The target was a coiled coil domain-containing protein from Methylobacter.

Target sequence: MKQREVYEHKLQTQLDEWNAAIDQLKVRADQAEADAKVEYDKHIDELRQKQQIALSKLEELRQAGDEAWENLKADVEAASNSLGESVNLATARFK

Starting minibinder sequence: MSILEEIQALVERLAPKASPDIRYRAFNNAYKAYRRAQKEGKGKSTKEIREIVRQAIIRFLEKERKR

All structures and binding effects described here were predicted by computation, and none was measured in a laboratory.

Round 1 made the binder changes p.Asp21Tyr + p.Tyr24Asp in helix 2 and gave a far poorer predicted binder than the starting design. Binder Asp21 had rested against target Lys26 and formed a salt bridge with Arg48, while binder Tyr24 had hydrogen-bonded to target Asn19 and lain against Arg48 and Gln52. The variant could not be placed reliably on the target. Removing both a charge pair and an aromatic surface probably explained this, although their effects could not be separated. The starting design remained the parent sequence.

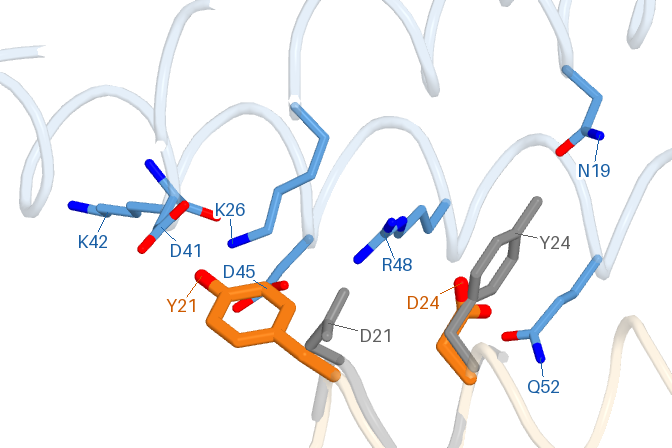
Binder changes p.Asp21Tyr + p.Tyr24Asp are overlaid on the earlier pose, with old side chains in gray, new ones in orange and target residues, including Asn19, Lys26, Arg48 and Gln52, in blue. Dashes in these pictures mark polar contacts in a single prediction; the description keeps to bonds found in a majority of the models.

Round 2, p.Gln38Arg + p.Arg54Ile, underperformed the parent sequence in silico and was dropped. Binder Gln38, in helix 2, had only grazed target Glu59, and arginine found no lasting partner despite its complementary charge. Binder position 54, in helix 3, had no stable contact with the target as either residue. The contacts did not explain the decline.

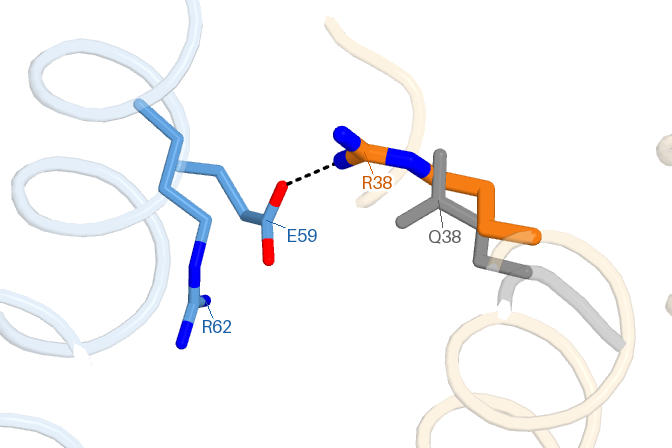
Binder change p.Gln38Arg is shown with target Glu59 and Arg62.

In round 3, p.Ser2Leu left predicted binding about the same. This binder loop position traded a glancing contact with target Ser56 for an equally faint one with Gln63, so the larger hydrophobic side chain apparently found little to bury itself against. A hydrogen bond appeared between binder Gln8 and target Gln52 without evident benefit, and the parent sequence was kept.

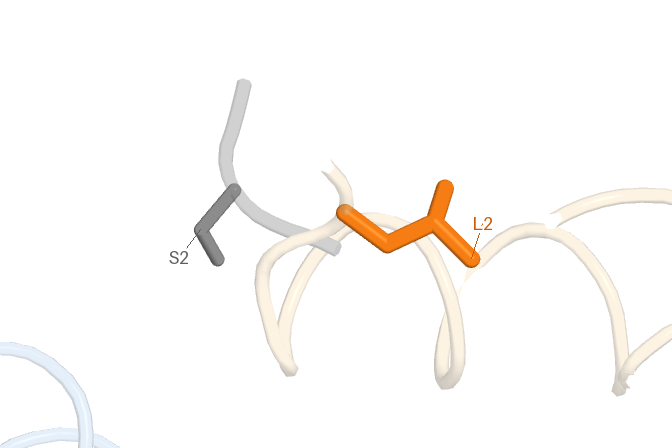
Binder change p.Ser2Leu is shown with the old binder overlaid on the new pose and no target residue near enough to draw.

Round 4 introduced p.Tyr24Trp + p.Lys66Arg, which outperformed the parent sequence in silico. Binder Trp24 gave up the tyrosine's hydrogen bond to target Asn19 but covered Gln51 as well as Arg48 and Gln52. Binder Asn28 also lost its bond to target Asn19, while binder Gln8 gained one to target Gln52. The broader indole ring plausibly suited the flanks of these long polar side chains. Binder position 66, in helix 3, held no lasting contact before or after, making tryptophan the likelier contributor, though it was not tested alone. Both changes were carried forward.

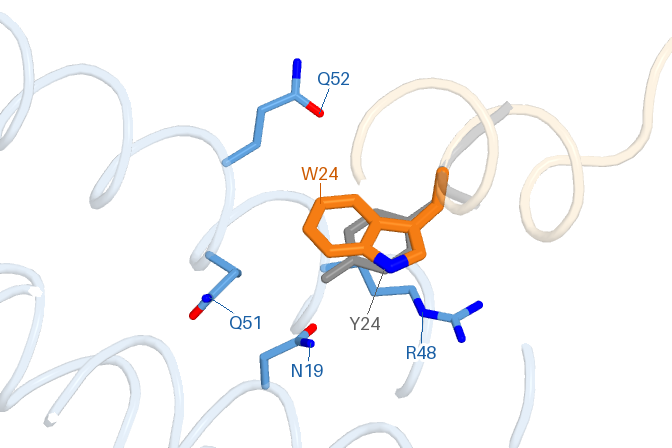
Binder change p.Tyr24Trp is shown with target Asn19, Arg48, Gln51 and Gln52.

Round 5 combined p.Leu4Ile + p.Glu5Gln + p.Ile57Val and was expected to make little difference. In binder helix 1, Ile4 kept leucine's contacts with target Leu55 and Ser56 but lost Glu59. Binder positions 5 and 57 had no steady partners in either form. Elsewhere, binder Phe27 reached target Leu55, and binder Arg35 exchanged its proximity to the like-charged target Arg62 for a salt bridge with Asp16. These shifts brought no net gain, and the changes were not kept.

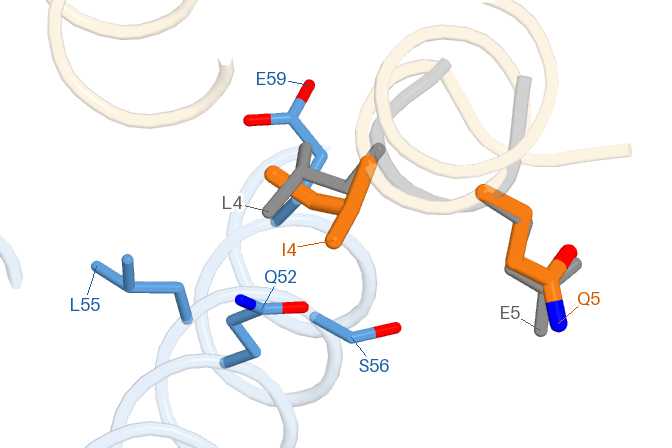
Binder changes p.Leu4Ile + p.Glu5Gln are shown with target Gln52, Leu55, Ser56 and Glu59.

The single change of round 6, p.Pro20Asp, was expected to hurt greatly. Binder Pro20, in helix 2, had sat against target Asp45, and aspartate put a second negative charge beside that residue. Repulsion was the likely cause, perhaps along with the loss of proline's rigidity. Binder Asn28 gained a hydrogen bond to target Asn19 and binder Arg35 a salt bridge with target Asp16, but these did not compensate. The parent sequence stood.

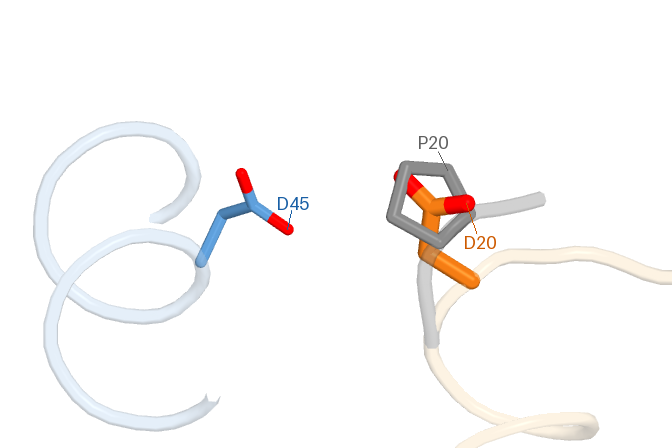
Binder change p.Pro20Asp is shown beside target Asp45.

Round 7 tried p.Pro20Asp + p.Arg50Glu, which yielded a far poorer predicted binder and was discarded. Binder Asp20 again lay near target Asp45, while binder position 50, in helix 3, had no persistent contact with either charge. Given round 6, the aspartate was probably enough to account for the loss.

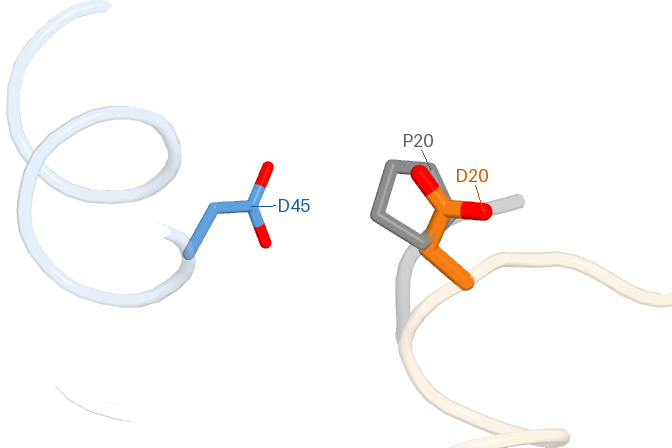
Binder change p.Pro20Asp from round 7 is shown with target Asp45.

In round 8, p.Leu4Tyr underperformed by a wide margin in silico. Binder Leu4 had nestled among target Leu55, Ser56 and Glu59, and with tyrosine there the complex had no dependable arrangement. A long aromatic side chain with a polar tip was probably too bulky for this site. The parent sequence kept its leucine.

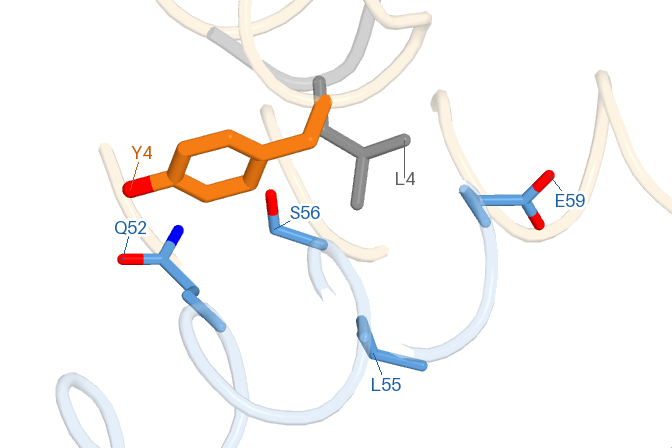
Binder change p.Leu4Tyr is shown with target Gln52, Leu55, Ser56 and Glu59.

Round 9 brought p.Ser2Asn + p.Leu4Ile + p.Phe27Gln and produced a better predicted binder. Binder Ser2 had no steady contact in the parent sequence, whereas Asn2 hydrogen-bonded to both the backbone and side chain of target Ser56 and leaned on Glu59. Binder Ile4 retained the packing against target Leu55, Ser56 and Glu59, and its backbone bonded to Gln52. Binder Glu5 gained a bond to target Ser56. Meanwhile, binder Gln27 only brushed target Gln52, where phenylalanine had packed, and binder Gln8 lost its bond to that residue. Asparagine's amide, able to donate and accept hydrogen bonds, may have secured the loop, but no change was isolated. All three entered the parent sequence.

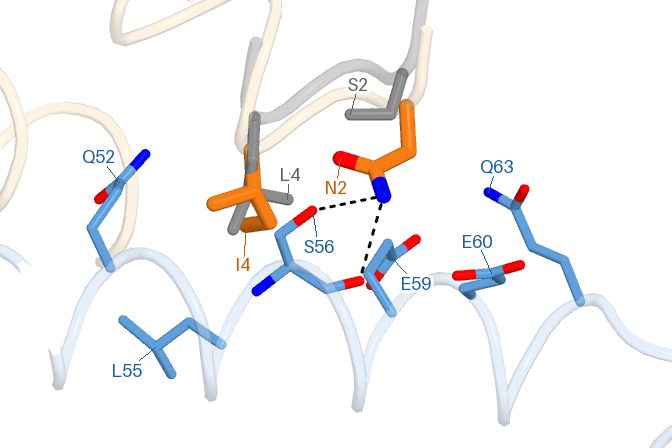
Binder changes p.Ser2Asn + p.Leu4Ile are shown with target residues including Gln52, Leu55, Ser56 and Glu59.

Round 10, p.Asn2Ser + p.Lys42Pro, was expected to hurt and was not adopted. Binder Ser2 still bonded to target Ser56 but lost the bond to its backbone and the contact with Glu59. Binder Tyr34 let go of target Glu59 as binder Tyr31 bonded to it, and binder Ile4 and Gln8 gained contacts with target Gln52. Serine's shorter reach was a plausible cause, although binder Pro42, with no lasting target contact, might also have strained its loop.

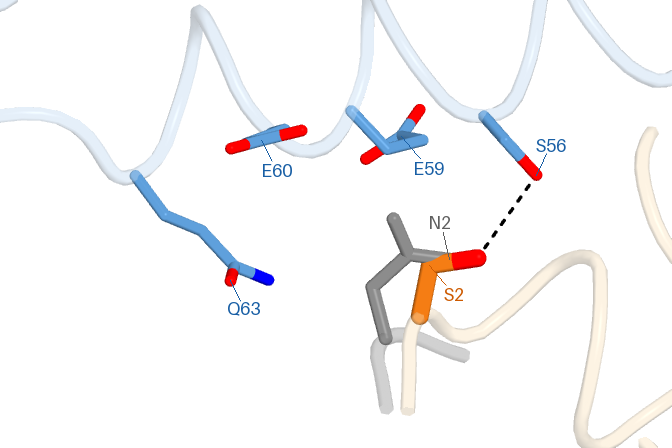
Binder change p.Asn2Ser is shown with target Ser56, Glu59, Glu60 and Gln63.

With p.Asn2Ser + p.Glu5Gln, round 11 underperformed in silico. Binder Ser2 lost the same contacts as before, and binder Gln5 merely skimmed target Ser56, where glutamate had formed a hydrogen bond. Binder Tyr31 took over packing against target Glu59 from binder Tyr34 and bonded to it, and binder Asn28 bonded to target Asn19. Together with round 10, this suggested that the bonds around target Ser56 mattered more than those gained elsewhere. The parent sequence was retained.

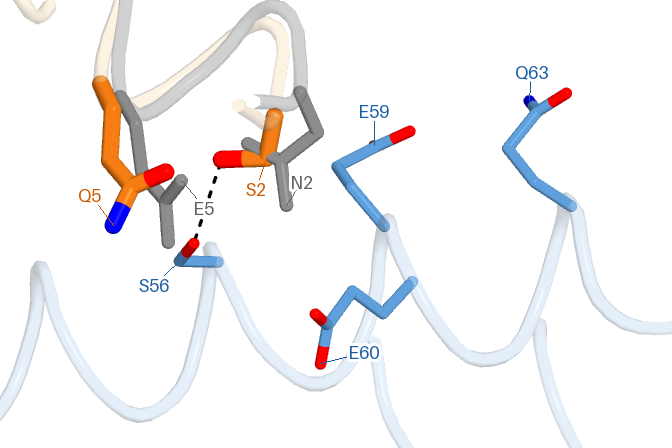
Binder changes p.Asn2Ser + p.Glu5Gln are shown with target Ser56, Glu59, Glu60 and Gln63.

Round 12 tested p.Tyr31Glu, and the result was a far poorer predicted binder. Binder Tyr31, in helix 2, had hydrogen-bonded to target Gln12 and rested on Leu55. No trustworthy placement emerged for the variant, probably because a carboxylate was a poor substitute for a ring against the hydrophobic leucine. The change was rejected.

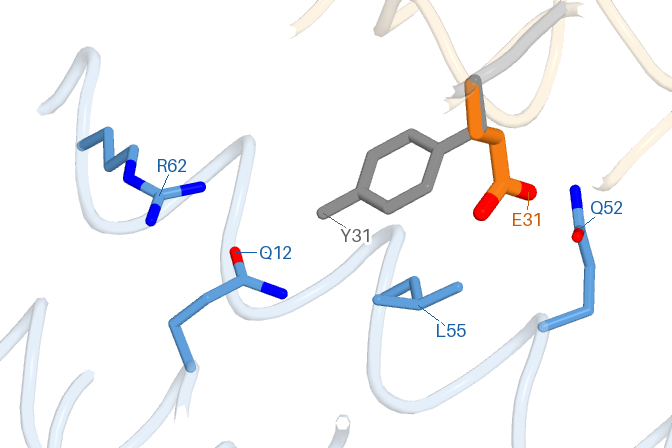
Binder change p.Tyr31Glu is overlaid on the earlier pose with target Gln12, Gln52, Leu55 and Arg62.

In round 13, p.Asn2Lys + p.Ile4Thr + p.Arg35Gly was expected to hurt severely and was set aside. The changes removed the binder amide bonded to target Ser56, put a polar group where binder Ile4 had met target Leu55, and deleted the binder Arg35 side chain, which by then touched target Gln12 and paired with Asp16. Glycine could also have loosened helix 2. Without a reliable model of the complex, the loss could not be apportioned.

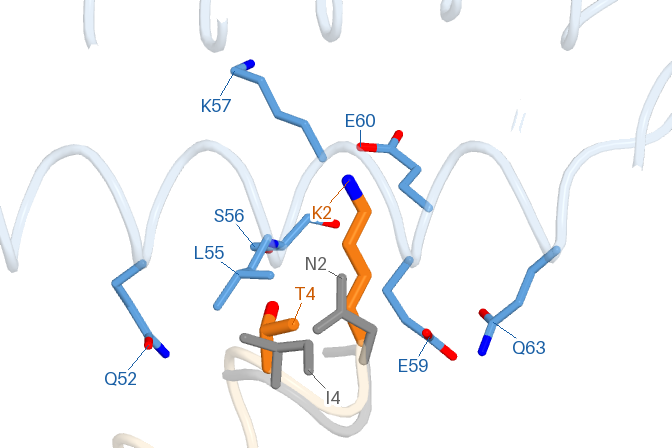
Binder changes p.Asn2Lys + p.Ile4Thr are overlaid on the earlier pose with target residues including Gln52, Leu55, Ser56 and Glu59.

Round 14 made the change p.Tyr34Val, which outperformed the parent sequence in silico and was carried forward. Binder Tyr34, in helix 2, had both packed against and hydrogen-bonded to target Glu59, whereas valine made no stable contact. Binder Tyr31 switched its hydrogen bond from target Gln12 to Gln52, and binder Gln8 regained its own bond to that residue. The benefit therefore seemed indirect: removing a bulky ring may have let the binder settle better around target Gln52.

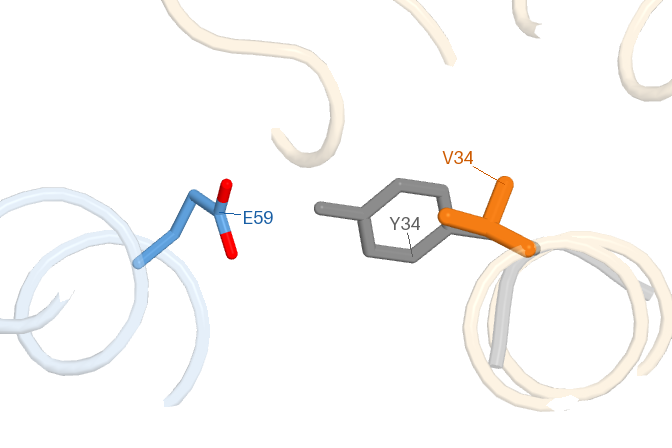
Binder change p.Tyr34Val is shown with target Glu59.

Round 15, p.Ile4Val + p.Glu5Asp + p.Asp21Glu, gave a much poorer predicted binder. In the parent sequence, binder Ile4 had contacted target Gln52, Leu55, Ser56 and Glu59, binder Glu5 had bonded to target Ser56, and binder Asp21 had engaged target Lys26 and Arg48. Each change preserved chemical character while adding or removing one carbon, yet the variant's position on the target became uncertain. Side-chain size apparently mattered at one or more of these sites, and none of the changes was kept.

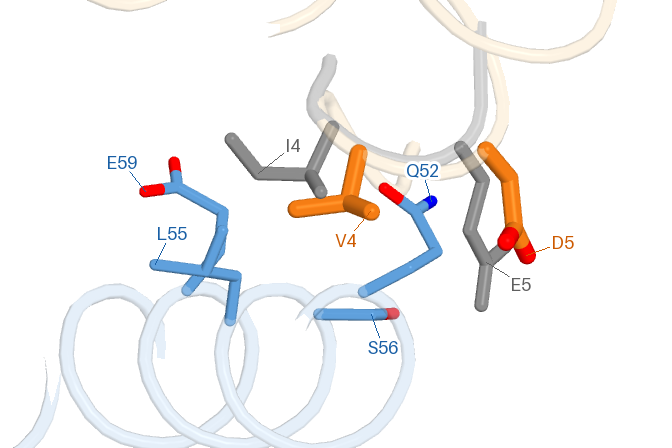
Binder changes p.Ile4Val + p.Glu5Asp are overlaid on the earlier pose with target Gln52, Leu55, Ser56 and Glu59.

In round 16, p.Ile4Val + p.Tyr31Phe underperformed in silico, leaving the parent sequence unchanged. Binder Val4 kept all of isoleucine's partners, while binder Phe31 stayed against target Leu55 but lacked the hydroxyl that had bonded to Gln52. That missing bond was the most visible explanation, though a looser fit of the smaller valine could also have contributed.

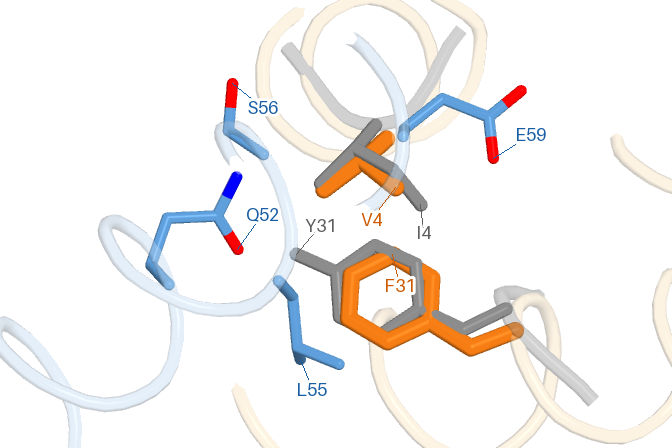
Binder changes p.Ile4Val + p.Tyr31Phe are shown with target Gln52, Leu55, Ser56 and Glu59.

The best design overall came from round 14 and carried p.Ser2Asn + p.Leu4Ile + p.Tyr24Trp + p.Phe27Gln + p.Tyr34Val + p.Lys66Arg. It was a far better predicted binder than the starting design, and its interface was modelled with confidence.

Final sequence: MNIIEEIQALVERLAPKASPDIRWRAQNNAYKAVRRAQKEGKGKSTKEIREIVRQAIIRFLEKERRR

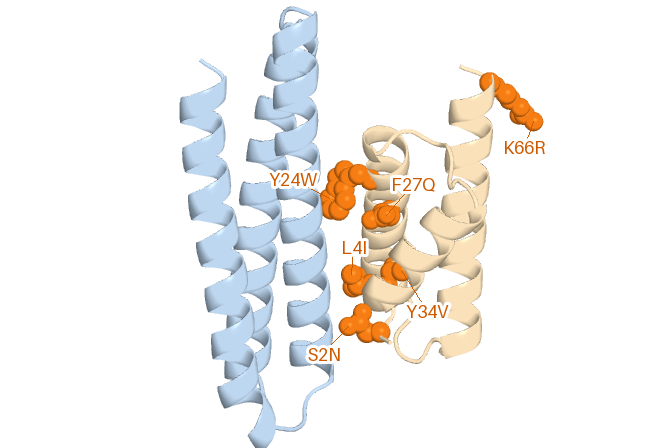
The whole final complex is shown with the target in pale blue, the binder in pale orange and side chains that differ from the start as orange spheres.

The predictions favored a binder that gripped the helical target surface at Gln52, Leu55, Ser56 and Glu59. On the binder, that meant Asn2 and Glu5 as hydrogen-bond partners for target Ser56, Ile3 against target Glu59, and a medium-sized aliphatic residue, isoleucine or leucine, at position 4. They also favored a broad aromatic ring at binder position 24, spanning target Arg48, Gln51 and Gln52, and tyrosine at binder position 31, which covered target Leu55 and joined binder Gln8 in bonding to target Gln52. Valine was preferred to tyrosine at binder position 34. Salt bridges from binder Asp21 to target Arg48 and from binder Arg35 to target Asp16 completed the interface, whereas bonds to target Asn19 appeared dispensable.

The clearest things to avoid in the binder, each predicted from a single change, were aspartate at position 20 beside target Asp45, tyrosine at position 4 and glutamate at position 31. The predictions also disfavored shrinking binder Ile4 or Glu5 and replacing Asn2, Asp21 or Arg35, although that evidence came only from combined changes.